Side-chain replacements in a minibinder against an IclR family regulator

The target is an IclR family transcriptional regulator from Actinacidiphila glaucinigra.

Target sequence: MHLAVVDGADTVFLEKLTGRCSTRITSRAGGRLPAHCTATGKALLAHRTPPGLAAVLGLGLRRRTPRTIVVPRLLLQDLVRTRARGYAVNWEEAEVGVSAVAAPSTGRGSARAAPVAAVSVTGATRGLRPDHVAPVVCAAARALSHELARP

Starting binder sequence: MSIRESIDFALKIASSGGGPSEEDRRRYAEHQRQLVRFAIRLFRKNGIRPTKKYSIDLALERPQ

Backbone model:
Amino acid sequence: MHLAVVDGADTVFLEKLTGRCSTRITSRAGGRLPAHCTATGKALLAHRTPPGLAAVLGLGLRRRTPRTIVVPRLLLQDLVRTRARGYAVNWEEAEVGVSAVAAPSTGRGSARAAPVAAVSVTGATRGLRPDHVAPVVCAAARALSHELARP
Amino acid sequence: MSIRESIDFALKIASSGGGPSEEDRRRYAEHQRQLVRFAIRLFRKNGIRPTKKYSIDLALERPQ
């Protein structure tokens, strides 16, 4: 399991939390990836204010793979779909052969405002079915939101 | 110790530019274990087991 922070335009991985995180999907420990190419990053970006999104776009959309979304209008379209369906998909956009699904979680007092976290499942593209995984990831994100809303 | 407290602590550590102190590392390890157990329970409860096939990530939004 990885713990990360989305800080401005980047997803910053703080460290690998366990050696039992069993998928060998990438060496992301201590790394920084563009938020626009990570599932958790996109799940959070989809709910940023227009000025917050403009700031991300203004820094440029770095390409990581042939599938990275690097055209601003195409990223915004993907974020609109992300917001509408309730989850983000990273389909080999950060690393070839690796995909992820993420859903956002809200905090206390602002349940319908911007999310404060996102949870994801990451794995090899061959073994990841977004339509099968998304309901579970969304349910986990809702459970996290309920926990964060408790006094 | 709540999950919210563990998340707030993780955000505090991530915001520090100088890296964690030794005391912060001890506190962080306990918070990490709590977050890991919580995340595993969430996914198991919803039908996904952390296995060789899947990694679970938790990402926190830094206040703007």

All structures and binding effects described here come from computation rather than measurement.

Step 1. Problem: What do Ile48→Leu and Lys52→Asp do in the binder's loop? Solution: The pair is computed to be about neutral, and the parent sequence stays. Leucine covers the target's Val121 and Val136 as isoleucine does, so either shape seems to suit this nonpolar patch. Position 52 goes from no lasting contact to merely grazing the target.

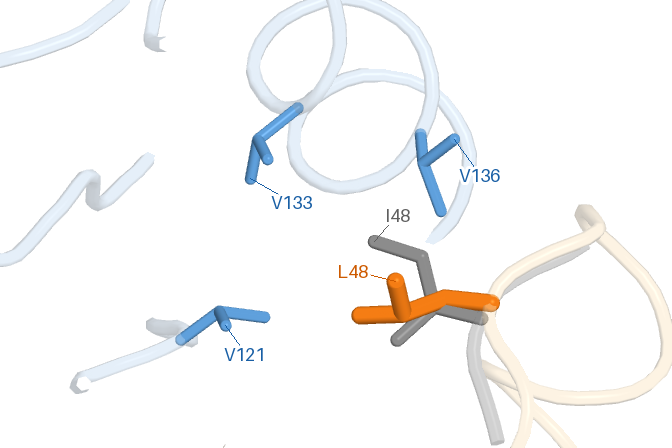
Ile48→Leu beside target Val121, Val133 and Val136, with the old side chain gray, the new one orange and target residues blue. Throughout, dashed lines are the polar contacts of just the one model drawn; some don't hold up in repeat predictions, and the text doesn't count them.

Step 2. Problem: How does the binder fare with Glu61→Gln and Arg62→Leu, at the end of its strand? Solution: It ranks better and becomes the parent sequence. Gln61 trades a salt bridge with target Arg48 for a hydrogen bond and also bonds to the backbone of target Val6. Leu62 gives up the salt bridge to target Asp7 but adds packing against Val5. The new contacts apparently outweigh the charge pairs, though neither replacement is tested alone.

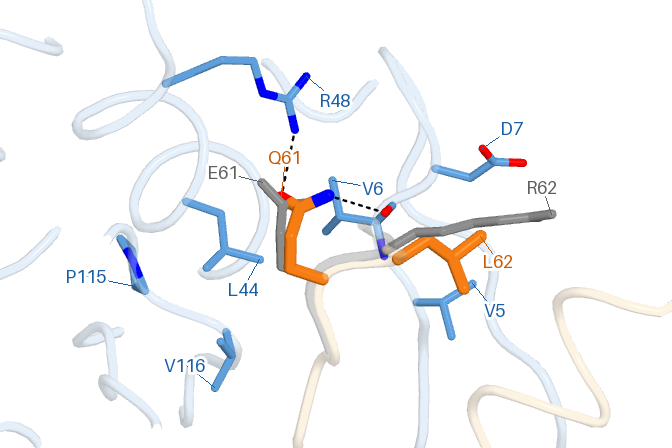
Glu61→Gln and Arg62→Leu with target Val5, Val6, Asp7 and Arg48.

Step 3. Problem: What follows from Thr51→Ile in the binder's loop and Leu58→Glu in its strand? Solution: The pair is expected to hurt greatly and is dropped. No reliable bound arrangement emerges. In the parent sequence, Thr51 has no steady partner while Leu58 lies against target Leu3, so a charge in that nonpolar setting is the likelier cause.

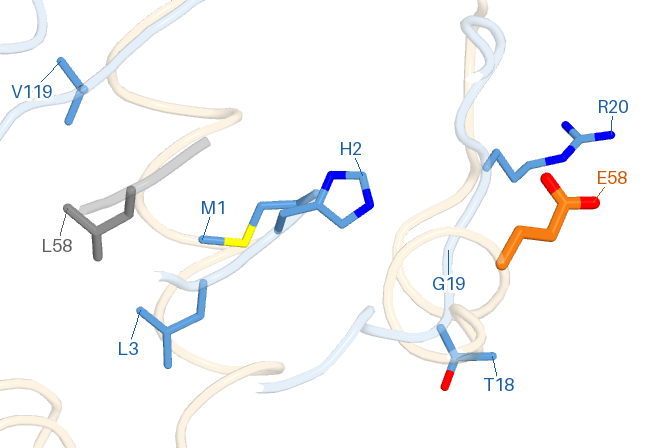
Leu58→Glu laid onto the earlier design's pose, near target Met1, His2, Leu3 and Val119.

Step 4. Problem: What is the effect of Val36→Lys in the binder's second helix? Solution: This replacement is computed to be favorable and is carried forward. Both side chains touch target Met1, while binder Tyr28 and Ala39 gain contacts with target Leu17 and Met1, respectively. Lysine's long nonpolar stem may preserve the packing, but its own contacts do not explain the gain.

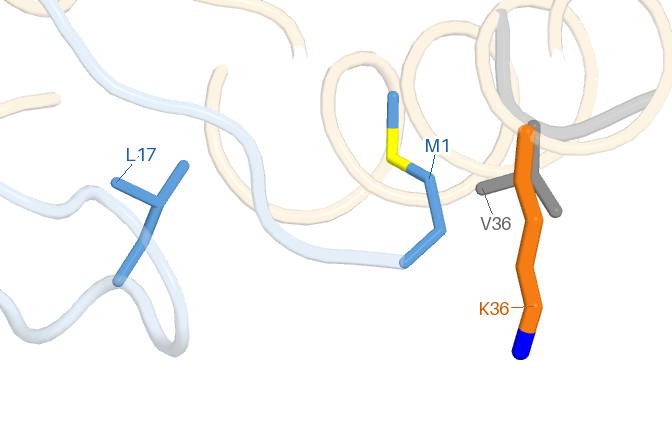
Val36→Lys next to target Met1 and Leu17.

Step 5. Problem: How does Phe43→Leu, in the same binder helix, compare? Solution: It ranks worse, so phenylalanine stays. The ring spans target Val119, Ser120, Val121, Val137 and Ala140, whereas leucine reaches only Val121. The smaller side chain probably leaves this hydrophobic pocket underfilled.

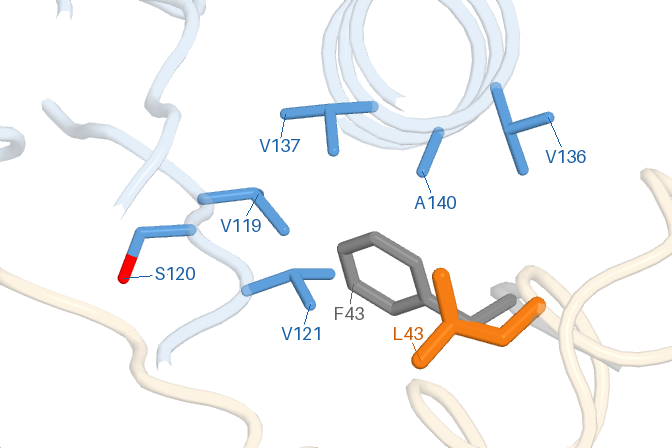
Phe43→Leu among target Val119, Val121, Val137 and Ala140.

Step 6. Problem: What happens with Tyr54→Glu in the binder's loop and Leu58→His in its strand? Solution: The result is computed to be strongly unfavorable, and neither is kept. The binder can no longer be placed with confidence. Tyr54 ordinarily rests on target Val121 and Leu128, and Leu58 on target Leu3, so polar replacements plausibly weaken both hydrophobic patches.

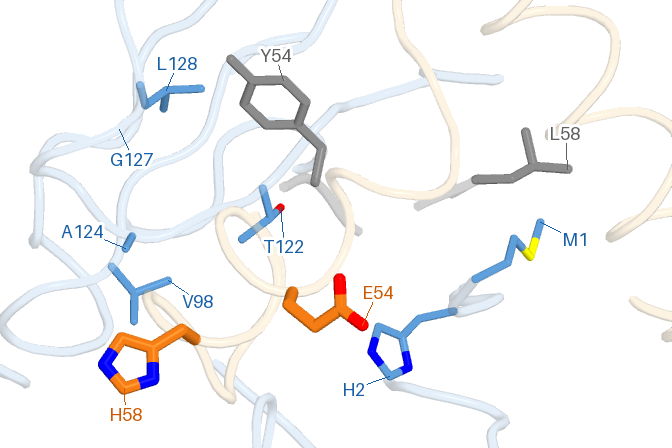
Leu58→His and Tyr54→Glu laid onto the earlier design's pose, near target Met1, His2, Gly127 and Leu128.

Step 7. Problem: Where do Ile3→Tyr in the first helix and Gln61→Thr in the strand leave the binder? Solution: It ranks far worse, and the parent sequence stands. Without a trustworthy complex, the cause is uncertain. Threonine may be too short for glutamine's hydrogen bonds to target Val6 and Arg48, or tyrosine may fit poorly where Ile3 meets target Glu147.

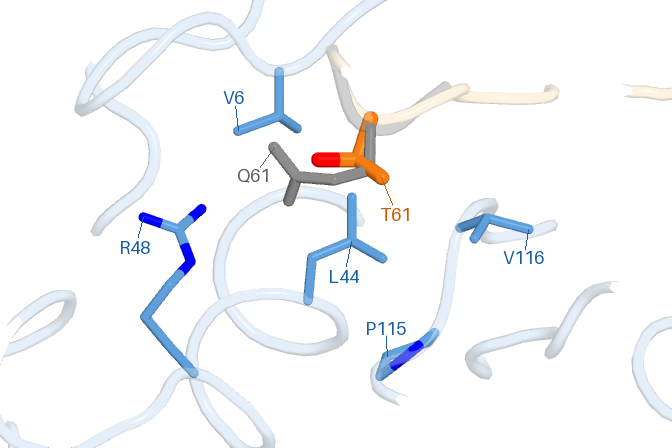
Gln61→Thr with target Val6, Arg48 and Val116.

Step 8. Problem: What comes of Ser55→Leu and Gln61→Phe, both in the binder's strand? Solution: Together they are expected to hurt and are set aside. Leu55 adds packing against target His2 and Thr122, and Phe61 against target Val6 and Leu44. However, the ring cannot make glutamine's hydrogen bonds to target Val6 and Arg48, which may matter more than the added contact.

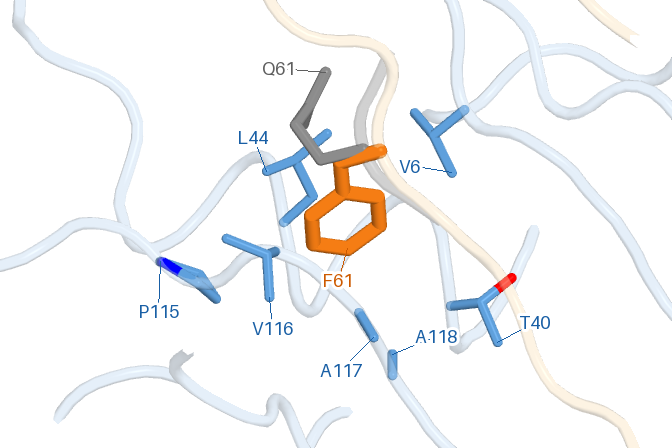
Gln61→Phe near target Val6, Leu44 and Val116.

Step 9. Problem: How do Ile56→Leu and Leu58→Phe perform in the binder's strand? Solution: The variant ranks worse and is discarded. Phe58 retains target Leu3 and also reaches Val119 and Leu144, but Leu56 loses isoleucine's contact with target Met1. Backbone pairing survives. The lost contact, or crowding by the ring, could be responsible.

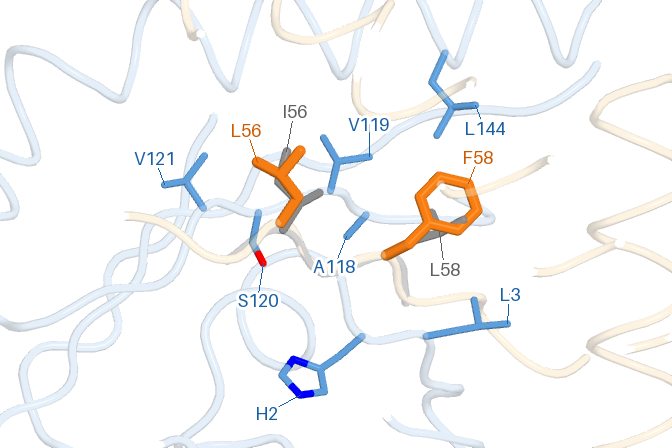
Leu58→Phe and Ile56→Leu with target His2, Leu3, Val119 and Leu144.

Step 10. Problem: What do Ile3→Gln and Gln32→Thr do in the binder's helices? Solution: They are computed to be unfavorable and are not retained. Ile3 sits against target Glu147, which Gln3 only brushes, and binder Tyr28 loses target Leu3. Position 32 hardly engages the target either way, so lost packing at position 3 is a plausible cause, despite some gains elsewhere.

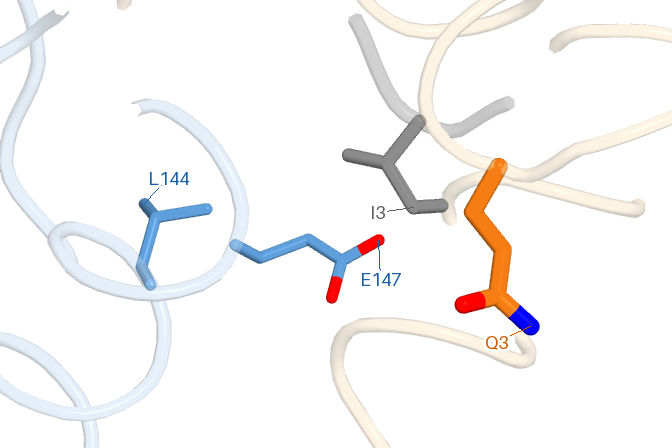
Ile3→Gln beside target Leu144 and Glu147.

Step 11. Problem: How does the binder respond to Tyr54→Glu with Ile56→Met? Solution: This combination is expected to hurt and is left behind. Glu54 loses tyrosine's packing against target Val121 and Leu128 and its hydrogen bond to the Gly127 backbone, while Met56 loses target Met1. A bound arrangement persists, suggesting that His58 contributes to the larger setback in step 6.

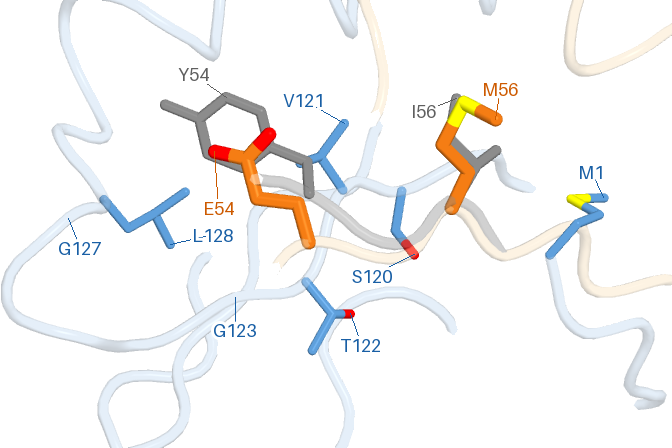
Tyr54→Glu and Ile56→Met with target Met1, Val121, Gly127 and Leu128.

Step 12. Problem: What does the binder replacement Tyr54→Asn do alone? Solution: It ranks worse, and tyrosine remains. Asparagine only skims target Thr122 and Gly123, forfeiting the contacts with Val121, Leu128 and Gly127. Since this side chain is uncharged, the penalty probably reflects the loss of tyrosine's reach and aromatic surface.

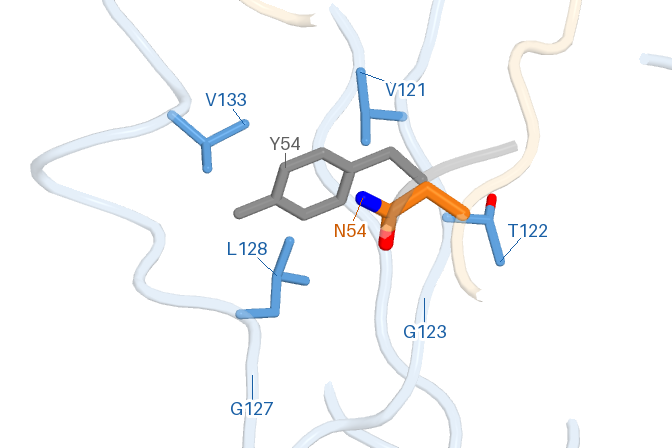
Tyr54→Asn near target Val121, Thr122, Gly123, Gly127 and Leu128.

Step 13. Problem: What results from Ile48→Ala in the binder's loop and Ala59→Arg in its strand? Solution: The pair is computed to be highly unfavorable and is rejected. No dependable complex is predicted. Alanine likely cannot cover target Val121, Val133 and Val136 as Ile48 does, and arginine may be too large and charged for the space by target Ala4 and Thr40.

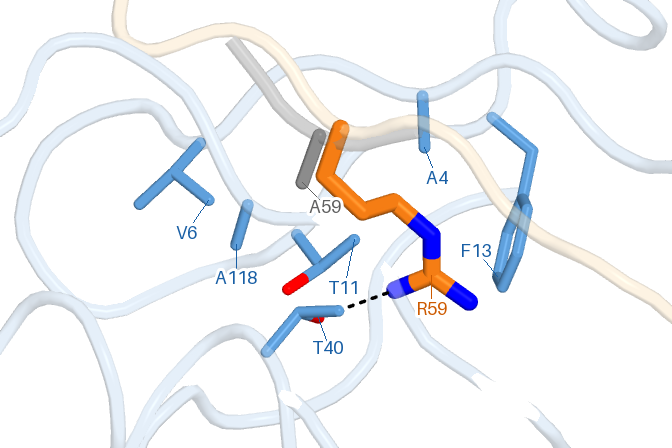
Ala59→Arg among target Ala4, Val6, Thr40 and Ala118.

Step 14. Problem: What about Ala39→Val in the binder's second helix and Ala59→Val in its strand? Solution: These are expected to help, and both join the parent sequence. Val39 keeps the contact with target Met1, while Val59 keeps target Ala4 and Thr40 and adds Val5. Valine favors strands, and its modest bulk may fill spare room, although the credit cannot be divided between the replacements.

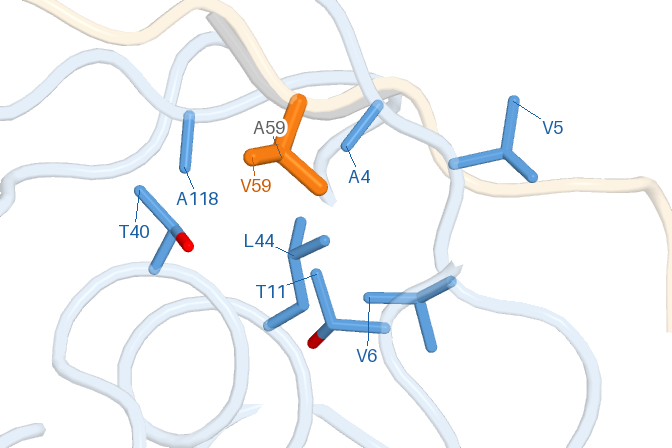
Ala59→Val with target Ala4, Val5, Thr40 and Ala118.

Step 15. Problem: How do Arg4→Leu in the binder's first helix and Tyr54→Met in its loop fare? Solution: The design ranks worse, leaving the parent sequence unchanged. Leu4 still touches target Leu148 and removes a like-charge pairing with target Arg108, but loses the hydrogen bonds to the backbone of target Leu148 and Arg150. Met54 holds only target Val121. Nonpolar packing alone seems insufficient at one or both positions.

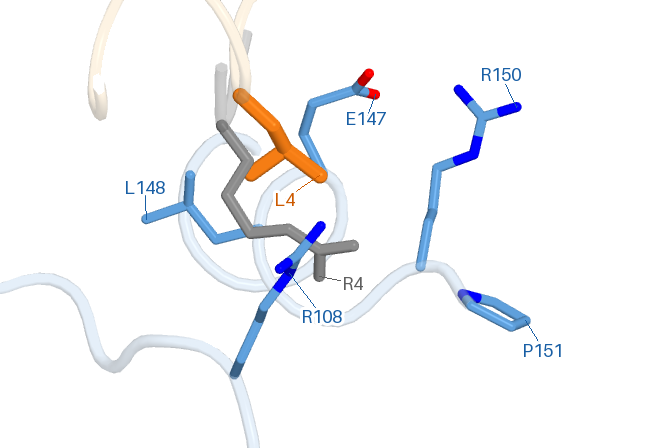
Arg4→Leu near target Arg108, Leu148 and Arg150.

Step 16. Problem: What is the outcome of Ile7→Met and Asn46→Leu, in the binder's first and second helices? Solution: The pair is computed to be favorable and is adopted. Met7 lies against target Leu148 as isoleucine does, while Leu46 extends from target Ala139 to Ala140 as well. Leucine probably suits this alanine surface better than a polar amide, though Met7 may also contribute.

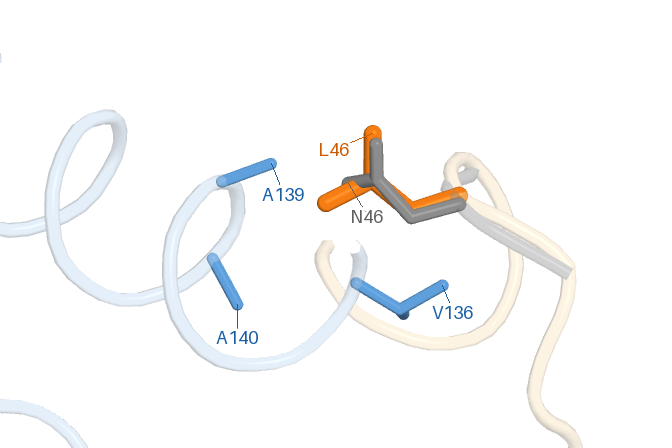
Asn46→Leu beside target Val136, Ala139 and Ala140.

The best design overall carries Ile7→Met, Val36→Lys, Ala39→Val, Asn46→Leu, Ala59→Val, Glu61→Gln and Arg62→Leu. It ranks far better than the start, and its confidently predicted interface includes a salt bridge from binder Lys36 to target Glu15.

Final binder sequence: MSIRESMDFALKIASSGGGPSEEDRRRYAEHQRQLKRFVIRLFRKLGIRPTKKYSIDLVLQLPQ

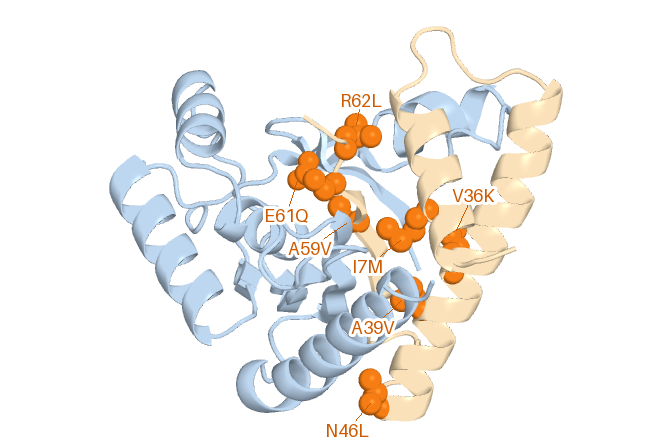
The whole final complex, with the target pale blue, the binder pale orange and side chains that differ from the start as orange spheres.

The predictions favor a binder whose strand, residues 55 to 61, pairs by backbone hydrogen bonds with the target strands around Ala4 and Ser120. Along it, they prefer aliphatic Ile56 and Leu58 against target Met1 and Leu3, a compact valine at 59, and a glutamine at 61 that bonds to target Val6 and Arg48, followed by Leu62.

Elsewhere on the binder, single replacements give the clearest support to Phe43 in its hydrophobic pocket, Tyr54 against target Val121, Gly127 and Leu128, and lysine at 36. Paired replacements suggest nonpolar side chains at 46 and 48, with Ile3 and Arg4 holding the end of the target's last helix. The predictions disfavor smaller side chains at 43 and 54 and, less certainly because these come in pairs, polar or aromatic residues at 58, arginine at 59, alanine at 48 and loss of the side-chain hydrogen bonds at 61.